Target, a STAS/SEC14 domain-containing protein from Flammeovirga: MENSIEISKTELLTTTFWSVYRIEKTYLIIWKDSGRDMDDQSFKKHITSFANLIETDGATYDVKSFVVDTRAYHFVMNLNIQEWHDQEIIPRYLNSGIKKIAFCLSGDLIRDLSIEQTFDESQAQSDQLSTLYFQDLRKALAWAKRVD

Starting design, a 79-residue minibinder: SREAEAAAEAARLFREAIAAARAYYGDGENEEAFREVERQLRRSLGVPEGTETVRIAERDLEEVRRYVDRLLRRIRELQ

Computed backbone of the complex, before any changes:
């Protein structure tokens, strides 16, 4: 029996705050513990660079989903950032063909709540996008890879 | 004014969130956890340290209300 993560993982981006991989037709984003030092501008730059990646690499590899491992994620999106994300980022995900987003949640009350509220915003509630929350990264990956 | 009414309501919602979080974490036993939650709530809702004033535009009141409603529901679920 192979590991739960496929051997074809390709590293696409890496910074102090996260690493982004492609695994077949799914991206895997892993936030790093150093995120405690992240400010709003840096957060927006990271999210924007991922949206740019989806629009280029995702088109080439027909990527349909992504998984976000937030267990080391310490940044809290305030209401302005949540609104920015819904208005400026979610449409880019939708236009790029993303159908499924899975979060592996940290278990922290406030951090998890801010993520959930961001994806309850109007653009994120599109019928074209399914978002689910998991405690287990392997389960999040299995769900995100499933063709619905 | 409508802006003043929205700010007052947002401030009330913030106070409700703080009260619920404090009750959930208990006085004295989980003070460090409560202080971290308070810090994060302030960041989430745009409430500067040392104040109870929520700095929002009128359109943001519904977002504050949704946030606080989710927090209260989550706290109930964890109990």
């Amino acid at each position: 029996m192979e590991n739960s993560i496929e051997i074809s993982k390709t590293e696409l981006l890496t910074t102090t705050f996260w690493s982004v991989y492609r695994i077949e037709k799914t991206y895997l984003i892993i936030w790093k513990d150093s995120g405690r030092d992240m400010d709003d501008q840096s957060f927006k730059k990271h999210i924007t660079s991922f949206a740019n990646l989806i629009e280029t690499d995702g088109a080439t590899y027909d990527v349909k989903s992504f998984v976000v491992d937030t267990r080391a994620y310490h940044f809290v999106m305030n209401l302005n950032i949540q609104e920015w994300h819904d208005q400026e980022i979610i449409p880019r995900y939708l236009n790029s063909g993303i159908k499924k987003i899975a979060f592996c949640l940290s278990g922290d009350l406030i951090r998890d709540l801010s993520i959930e509220q961001t994806f309850d915003e109007s653009q994120a509630q599109s019928d074209q996008l399914s978002t689910l929350y998991f405690q287990d990264l392997r389960k999040a990956l299995a769900w995100a890879k499933r063709v619905d | 004014s409508r802006e003043a009414e929205a700010a007052a309501e947002a401030a009330r919602l913030f106070r409700e969130a703080i009260a619920a979080a404090r009750a959930y974490y208990g006085d004295g036993e989980n003070e460090e956890a409560f202080r971290e939650v308070e810090r994060q709530l302030r960041r989430s809702l745009g409430v500067p340290e040392g104040t109870e004033t929520v700095r929002i535009a009128e359109r943001d009141l519904e977002e504050v209300r949704r946030y606080v409603d989710r927090l209260l529901r989550r706290i109930r679920e964890l109990q």

The site on the target combines a loop carrying F75 and V76 with helical surfaces carrying L79, L109, I110, L113 and Q117. Acidic target residues, including D40, E83, E116, D120 and E121, accompany this largely nonpolar patch. The binder meets it with helices 2 and 3.

All structures and outcomes here are computed, and none has been tested by experiment. Each variant is compared with its parent, the best design so far.

Problem: In binder helix 3, E63 rests on target L79, makes a backbone hydrogen bond to Q117 and lies near the like-charged E121. Binder R74 touches target L109 and forms a salt bridge with E116. What does E63H/R74L do?

Solution: Predicted binding is reduced, and the parent stays. No reliable complex emerges. Leucine cannot keep the salt bridge, which may contribute, but the two substitutions cannot be judged separately.

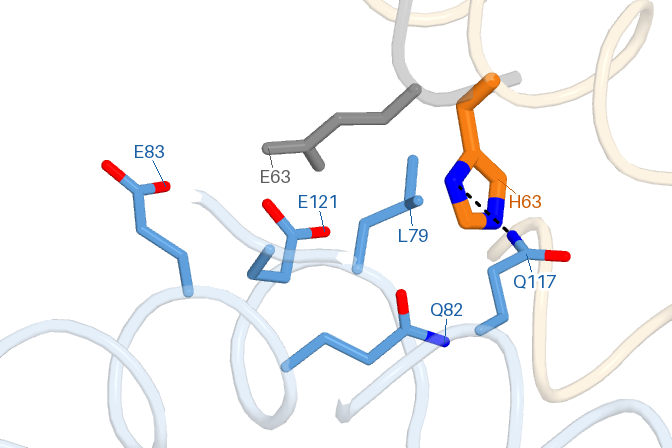
E63H beside target L79, Q82, E83, Q117 and E121, with the old side chain gray, the new one orange and target residues blue. Throughout, dashed lines are the polar contacts of just the one model drawn; the text counts only contacts that most of the models share.

Problem: Binder D60, in helix 3, sits close to another negative charge, target E83. How does D60L fare?

Solution: It reduces predicted binding, and the binder's placement becomes uncertain. Removing a repulsion might be expected to help, so the parent's contacts do not explain the loss.

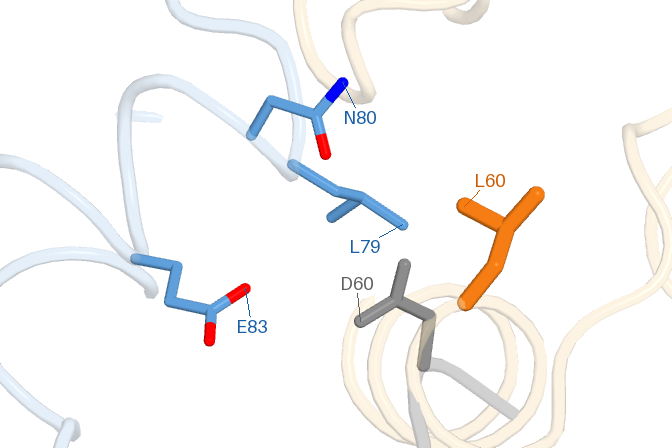
D60L, laid onto the parent's pose, near target L79, N80 and E83.

Problem: In helix 3, binder R70 lies against target Q117 and forms a salt bridge with D120, while binder L78 only grazes target L109. What follows from R70A/L78F?

Solution: Predicted binding is reduced, with no dependable pose to inspect. Alanine gives up arginine's reach and charge, a plausible cost, though the bulkier phenylalanine may also matter.

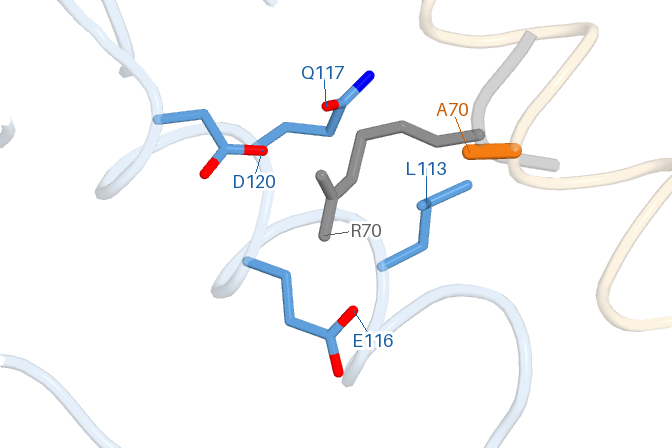
R70A with target L113, E116, Q117 and D120.

Problem: Binder L41, in helix 2, leans on target I110. What is the effect of L41W?

Solution: The variant has reduced predicted binding. It finds no clear position on the target, perhaps because the indole ring is too large for the space leucine occupies.

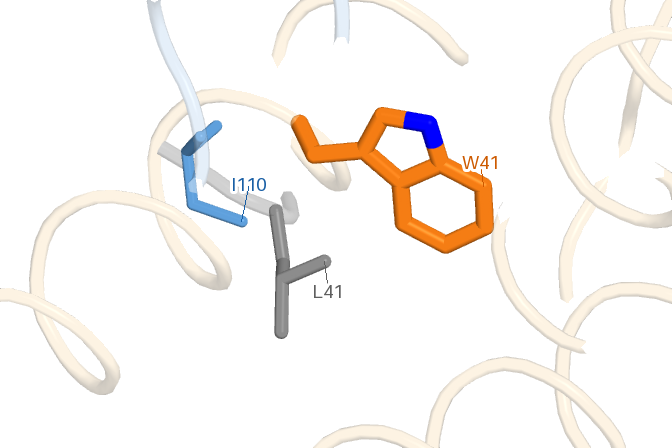
L41W, superimposed on the parent's pose, beside target I110.

Problem: Binder R43, in helix 2, forms a salt bridge with target D40, covers F75 and V76, and hydrogen-bonds to the V76 backbone. What happens with R43F?

Solution: Predicted binding is reduced, and the modelled complex is unreliable. Phenylalanine offers a nonpolar surface but neither polar link, suggesting that packing alone is not enough beside this loop.

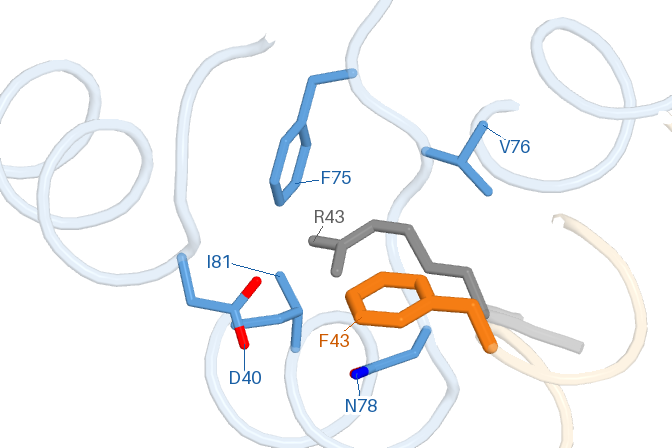
R43F among target D40, F75, V76, N78 and I81.

Problem: Binder Q40, in helix 2, touches target V76 and I110, and binder D60 neighbours target E83. How does Q40M/D60S compare?

Solution: Predicted binding is essentially unchanged, so the parent stays. Methionine keeps both contacts and adds target R111, while serine has no lasting partner. Binder E36 also pairs with target R36, and binder R59 reaches target L79. Evidently, extra contacts need not bring a net gain.

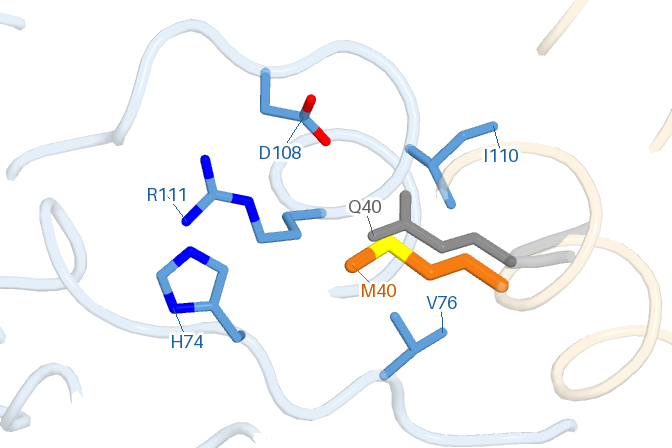
Q40M with target H74, V76, D108, I110 and R111.

Problem: Binder Y67, in helix 3, lies on target L113 and Q117, with a backbone hydrogen bond to Q117. What does removing its hydroxyl through Y67F do?

Solution: Predicted binding is greatly improved, and this variant becomes the parent. The ring keeps its contacts and adds target I110 and S114. Binder R70 gains a hydrogen bond to target Q117, while binder L41 leaves target I110. The ring probably settles more easily into this nonpolar patch without a hydroxyl that needs a partner.

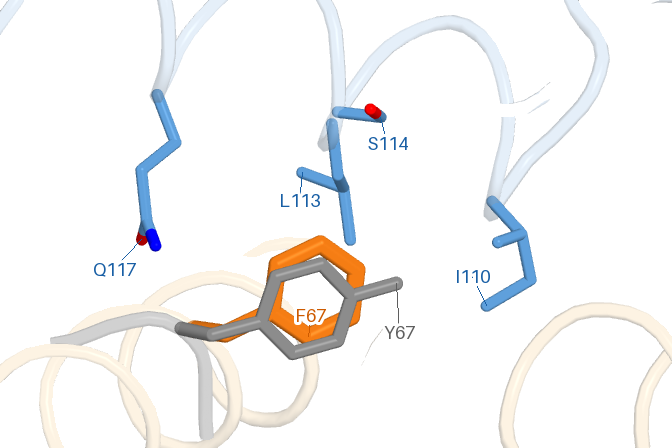
Y67F beside target I110, L113, S114 and Q117.

Problem: Binder R66, in helix 3, touches target Q117 and forms salt bridges with D120 and E121. Next to it, binder F67 contacts target I110, L113, S114 and Q117. What comes of R66Y/F67N?

Solution: Predicted binding is sharply reduced, and no trustworthy pose remains. The variant gives up both a positive charge and the ring at position 67, and either loss could be responsible.

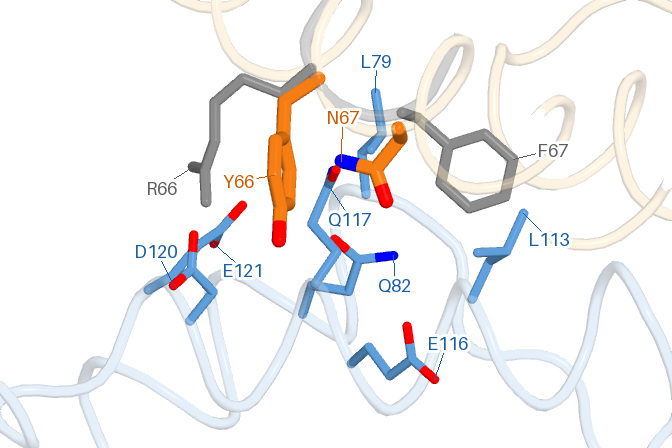
R66Y/F67N, laid onto the parent's pose, with target L79, Q82, L113, E116, Q117, D120 and E121.

Problem: Binder R43 engages target D40, F75 and V76, while binder F67 sits on the target helix around L113. How does R43L/F67Y perform?

Solution: The pair greatly reduces predicted binding and leaves the docking uncertain. Leucine cannot make arginine's polar bonds, and tyrosine restores the hydroxyl, so both may contribute.

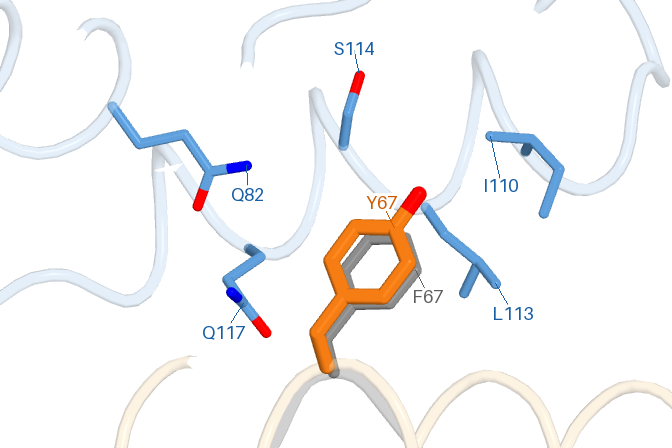
F67Y with target Q82, I110, L113, S114 and Q117.

Problem: Binder Q40 still rests on target V76 and I110, and binder D60 still faces target E83. What does Q40E/D60H bring?

Solution: Predicted binding is improved, and both substitutions are carried forward. Glutamate keeps the packing and forms a salt bridge with target R111, despite the nearby D108. Histidine touches target L79 and N80 and hydrogen-bonds to E83. Binder L41 and L71 also gain contact with target I110. Better polar matching is a likely reason, though neither substitution can take sole credit.

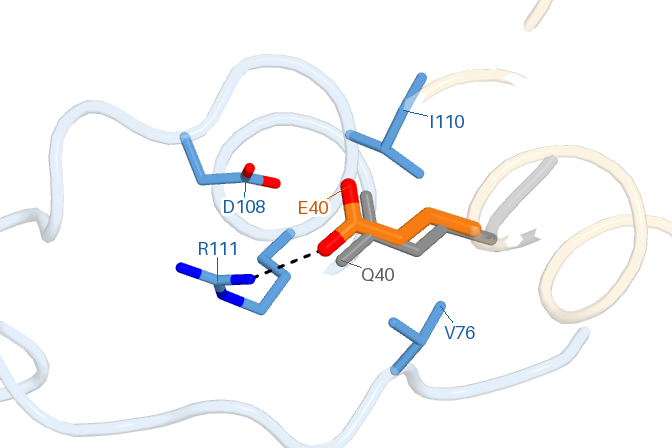
Q40E near target V76, D108, I110 and R111.

Problem: Binder E63 touches target L79, bonds through its backbone to Q117 and lies near the acidic E121. What happens when E63R reverses its charge?

Solution: The reversal improves predicted binding and gives the next parent. Arginine keeps the contacts with target L79 and Q117 and forms salt bridges with E83 and E121, apparently turning repulsion into attraction. Binder H60 shifts its hydrogen bond from target E83 to N80.

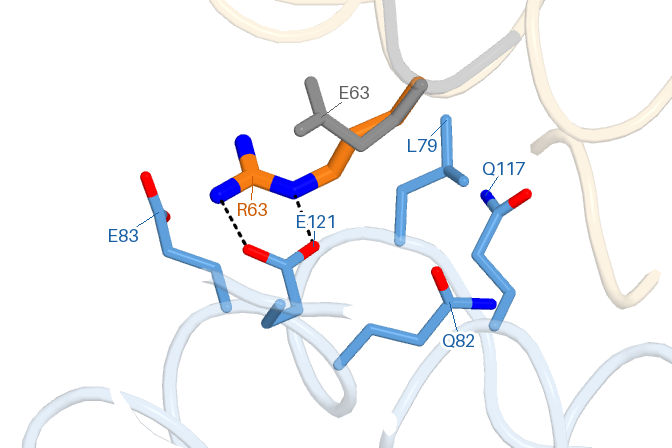
E63R among target L79, Q82, E83, Q117 and E121.

Problem: Binder R59, in helix 3, lies against target E83 in a salt bridge. What is the result of R59H?

Solution: Predicted binding is about the same, and arginine stays. Histidine hydrogen-bonds to target E83, which may suffice because binder R63 already offers that residue a positive charge.

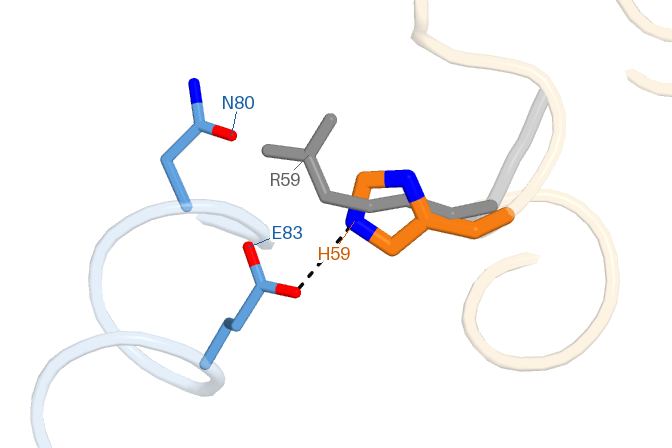
R59H beside target N80 and E83.

Problem: Binder E40 touches target V76 and I110 and pairs with R111, close to D108. How does E40Y fare?

Solution: Predicted binding is reduced. Tyrosine spreads over target H74, V76, D108, I110 and R111 and hydrogen-bonds to H74, while binder I75 gains target L109. However, the salt bridge disappears, as does the hydrogen bond from binder R70 to target Q117. These losses seem to outweigh the broader packing.

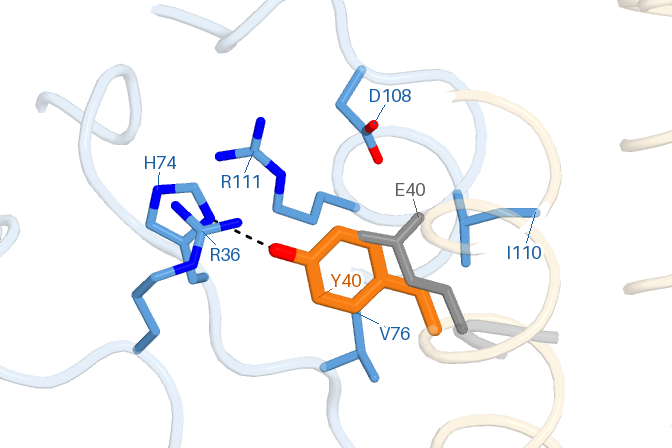
E40Y with target R36, H74, V76, D108, I110 and R111.

Problem: Binder F67 nestles against target I110, L113, S114 and Q117. What does F67Y do on its own?

Solution: It reduces predicted binding, so phenylalanine stays. Tyrosine holds on to target Q117 alone, which suggests that an unpartnered hydroxyl keeps the ring from seating well.

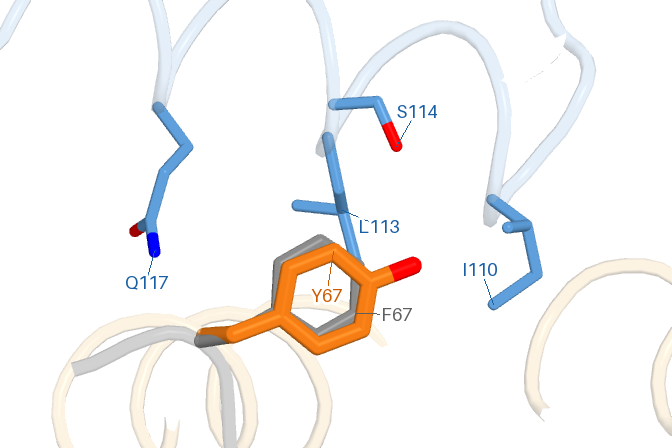
F67Y beside target I110, L113, S114 and Q117.

Problem: Binder S44, in helix 2, shares a backbone-to-backbone hydrogen bond with target L79. Binder L71, in helix 3, touches target L109, I110 and L113. What follows from S44V/L71V?

Solution: Predicted binding is improved, and both substitutions join the parent. Binder V44 keeps the backbone bond and adds packing against target L79. The smaller binder V71 retains only target L113, which binder R70 now touches too. The added nonpolar contact at position 44 may help, but neither substitution is tested alone.

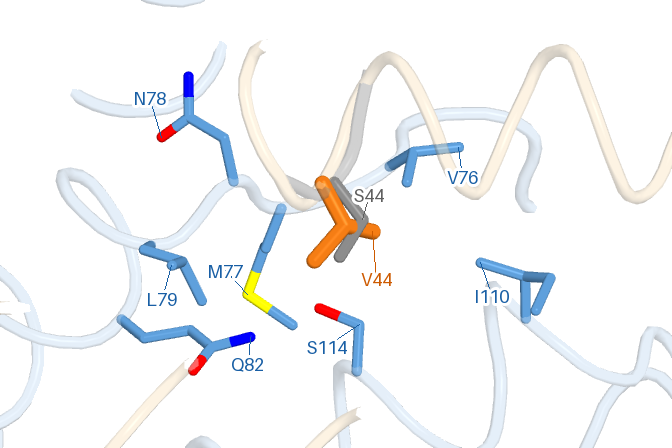
S44V with target V76, M77, N78, L79, Q82, I110 and S114.

Problem: Binder I56, in a loop, touches target L79, and binder F67 contacts target I110, L113, S114 and Q117. How does I56Y/F67Y compare?

Solution: Predicted binding is roughly unchanged, and neither substitution is kept. Binder Y56 lies on target L79 and N80 and hydrogen-bonds to the L79 backbone. Binder Y67 packs against target L113, S114 and Q117, this time hydrogen-bonding to S114 and the I110 backbone. Binder L41 also gains target I110. The hydroxyl at position 67 may be tolerable once it has partners, or binder Y56 may offset its cost.

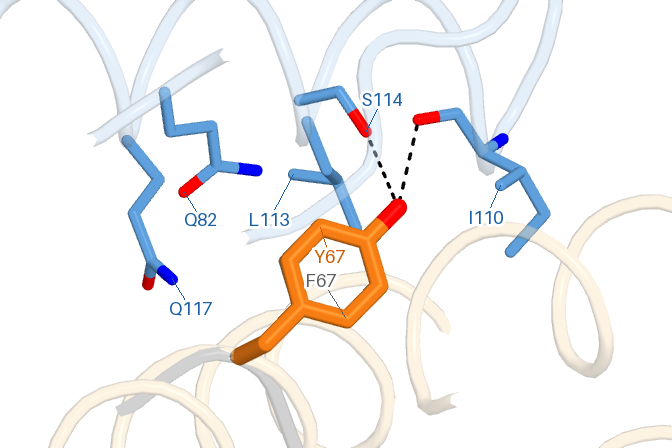
F67Y among target Q82, I110, L113, S114 and Q117.

The best design overall carries Q40E/S44V/D60H/E63R/Y67F/L71V: SREAEAAAEAARLFREAIAAARAYYGDGENEEAFREVERELRRVLGVPEGTETVRIAERHLERVRRFVDRVLRRIRELQ

Its predicted binding is greatly improved over the start, and its interface is modelled with confidence.

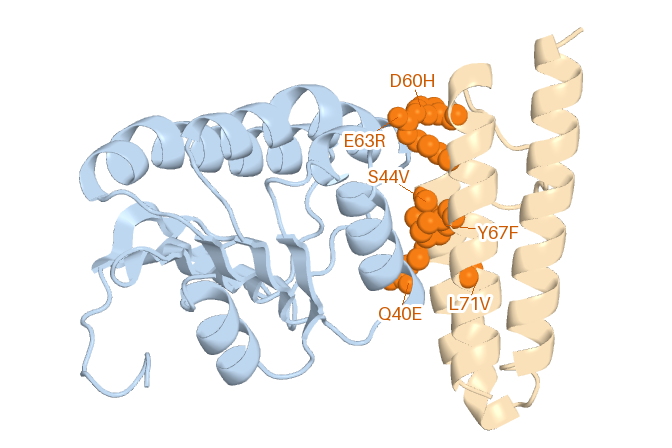
The whole final complex, with the target pale blue, the binder pale orange and side chains that differ from the start as orange spheres.

Against this target, the predictions favor a nonpolar centre bordered by matching charges. Phenylalanine at binder position 67, lying on target I110, L113, S114 and Q117, brings the largest gain from a single substitution. Valines at binder positions 44 and 71, favored as a pair, meet target L79 and L113.

Around this centre, the predictions favor arginine at binder position 63, between target E83 and E121, and at 43, beside target D40. Binder R70 and R74 pair with target D120 and E116, though they are replaced only in double variants. Binder E40 and H60, also favored together, suit target R111 and N80 respectively, while position 59 accepts arginine or histidine.

The changes to avoid, by these predictions, are replacing the salt-bridging arginines with nonpolar residues, placing tyrosine at binder position 40, tryptophan at 41 or leucine at 60, and giving position 67 a polar group with no partner.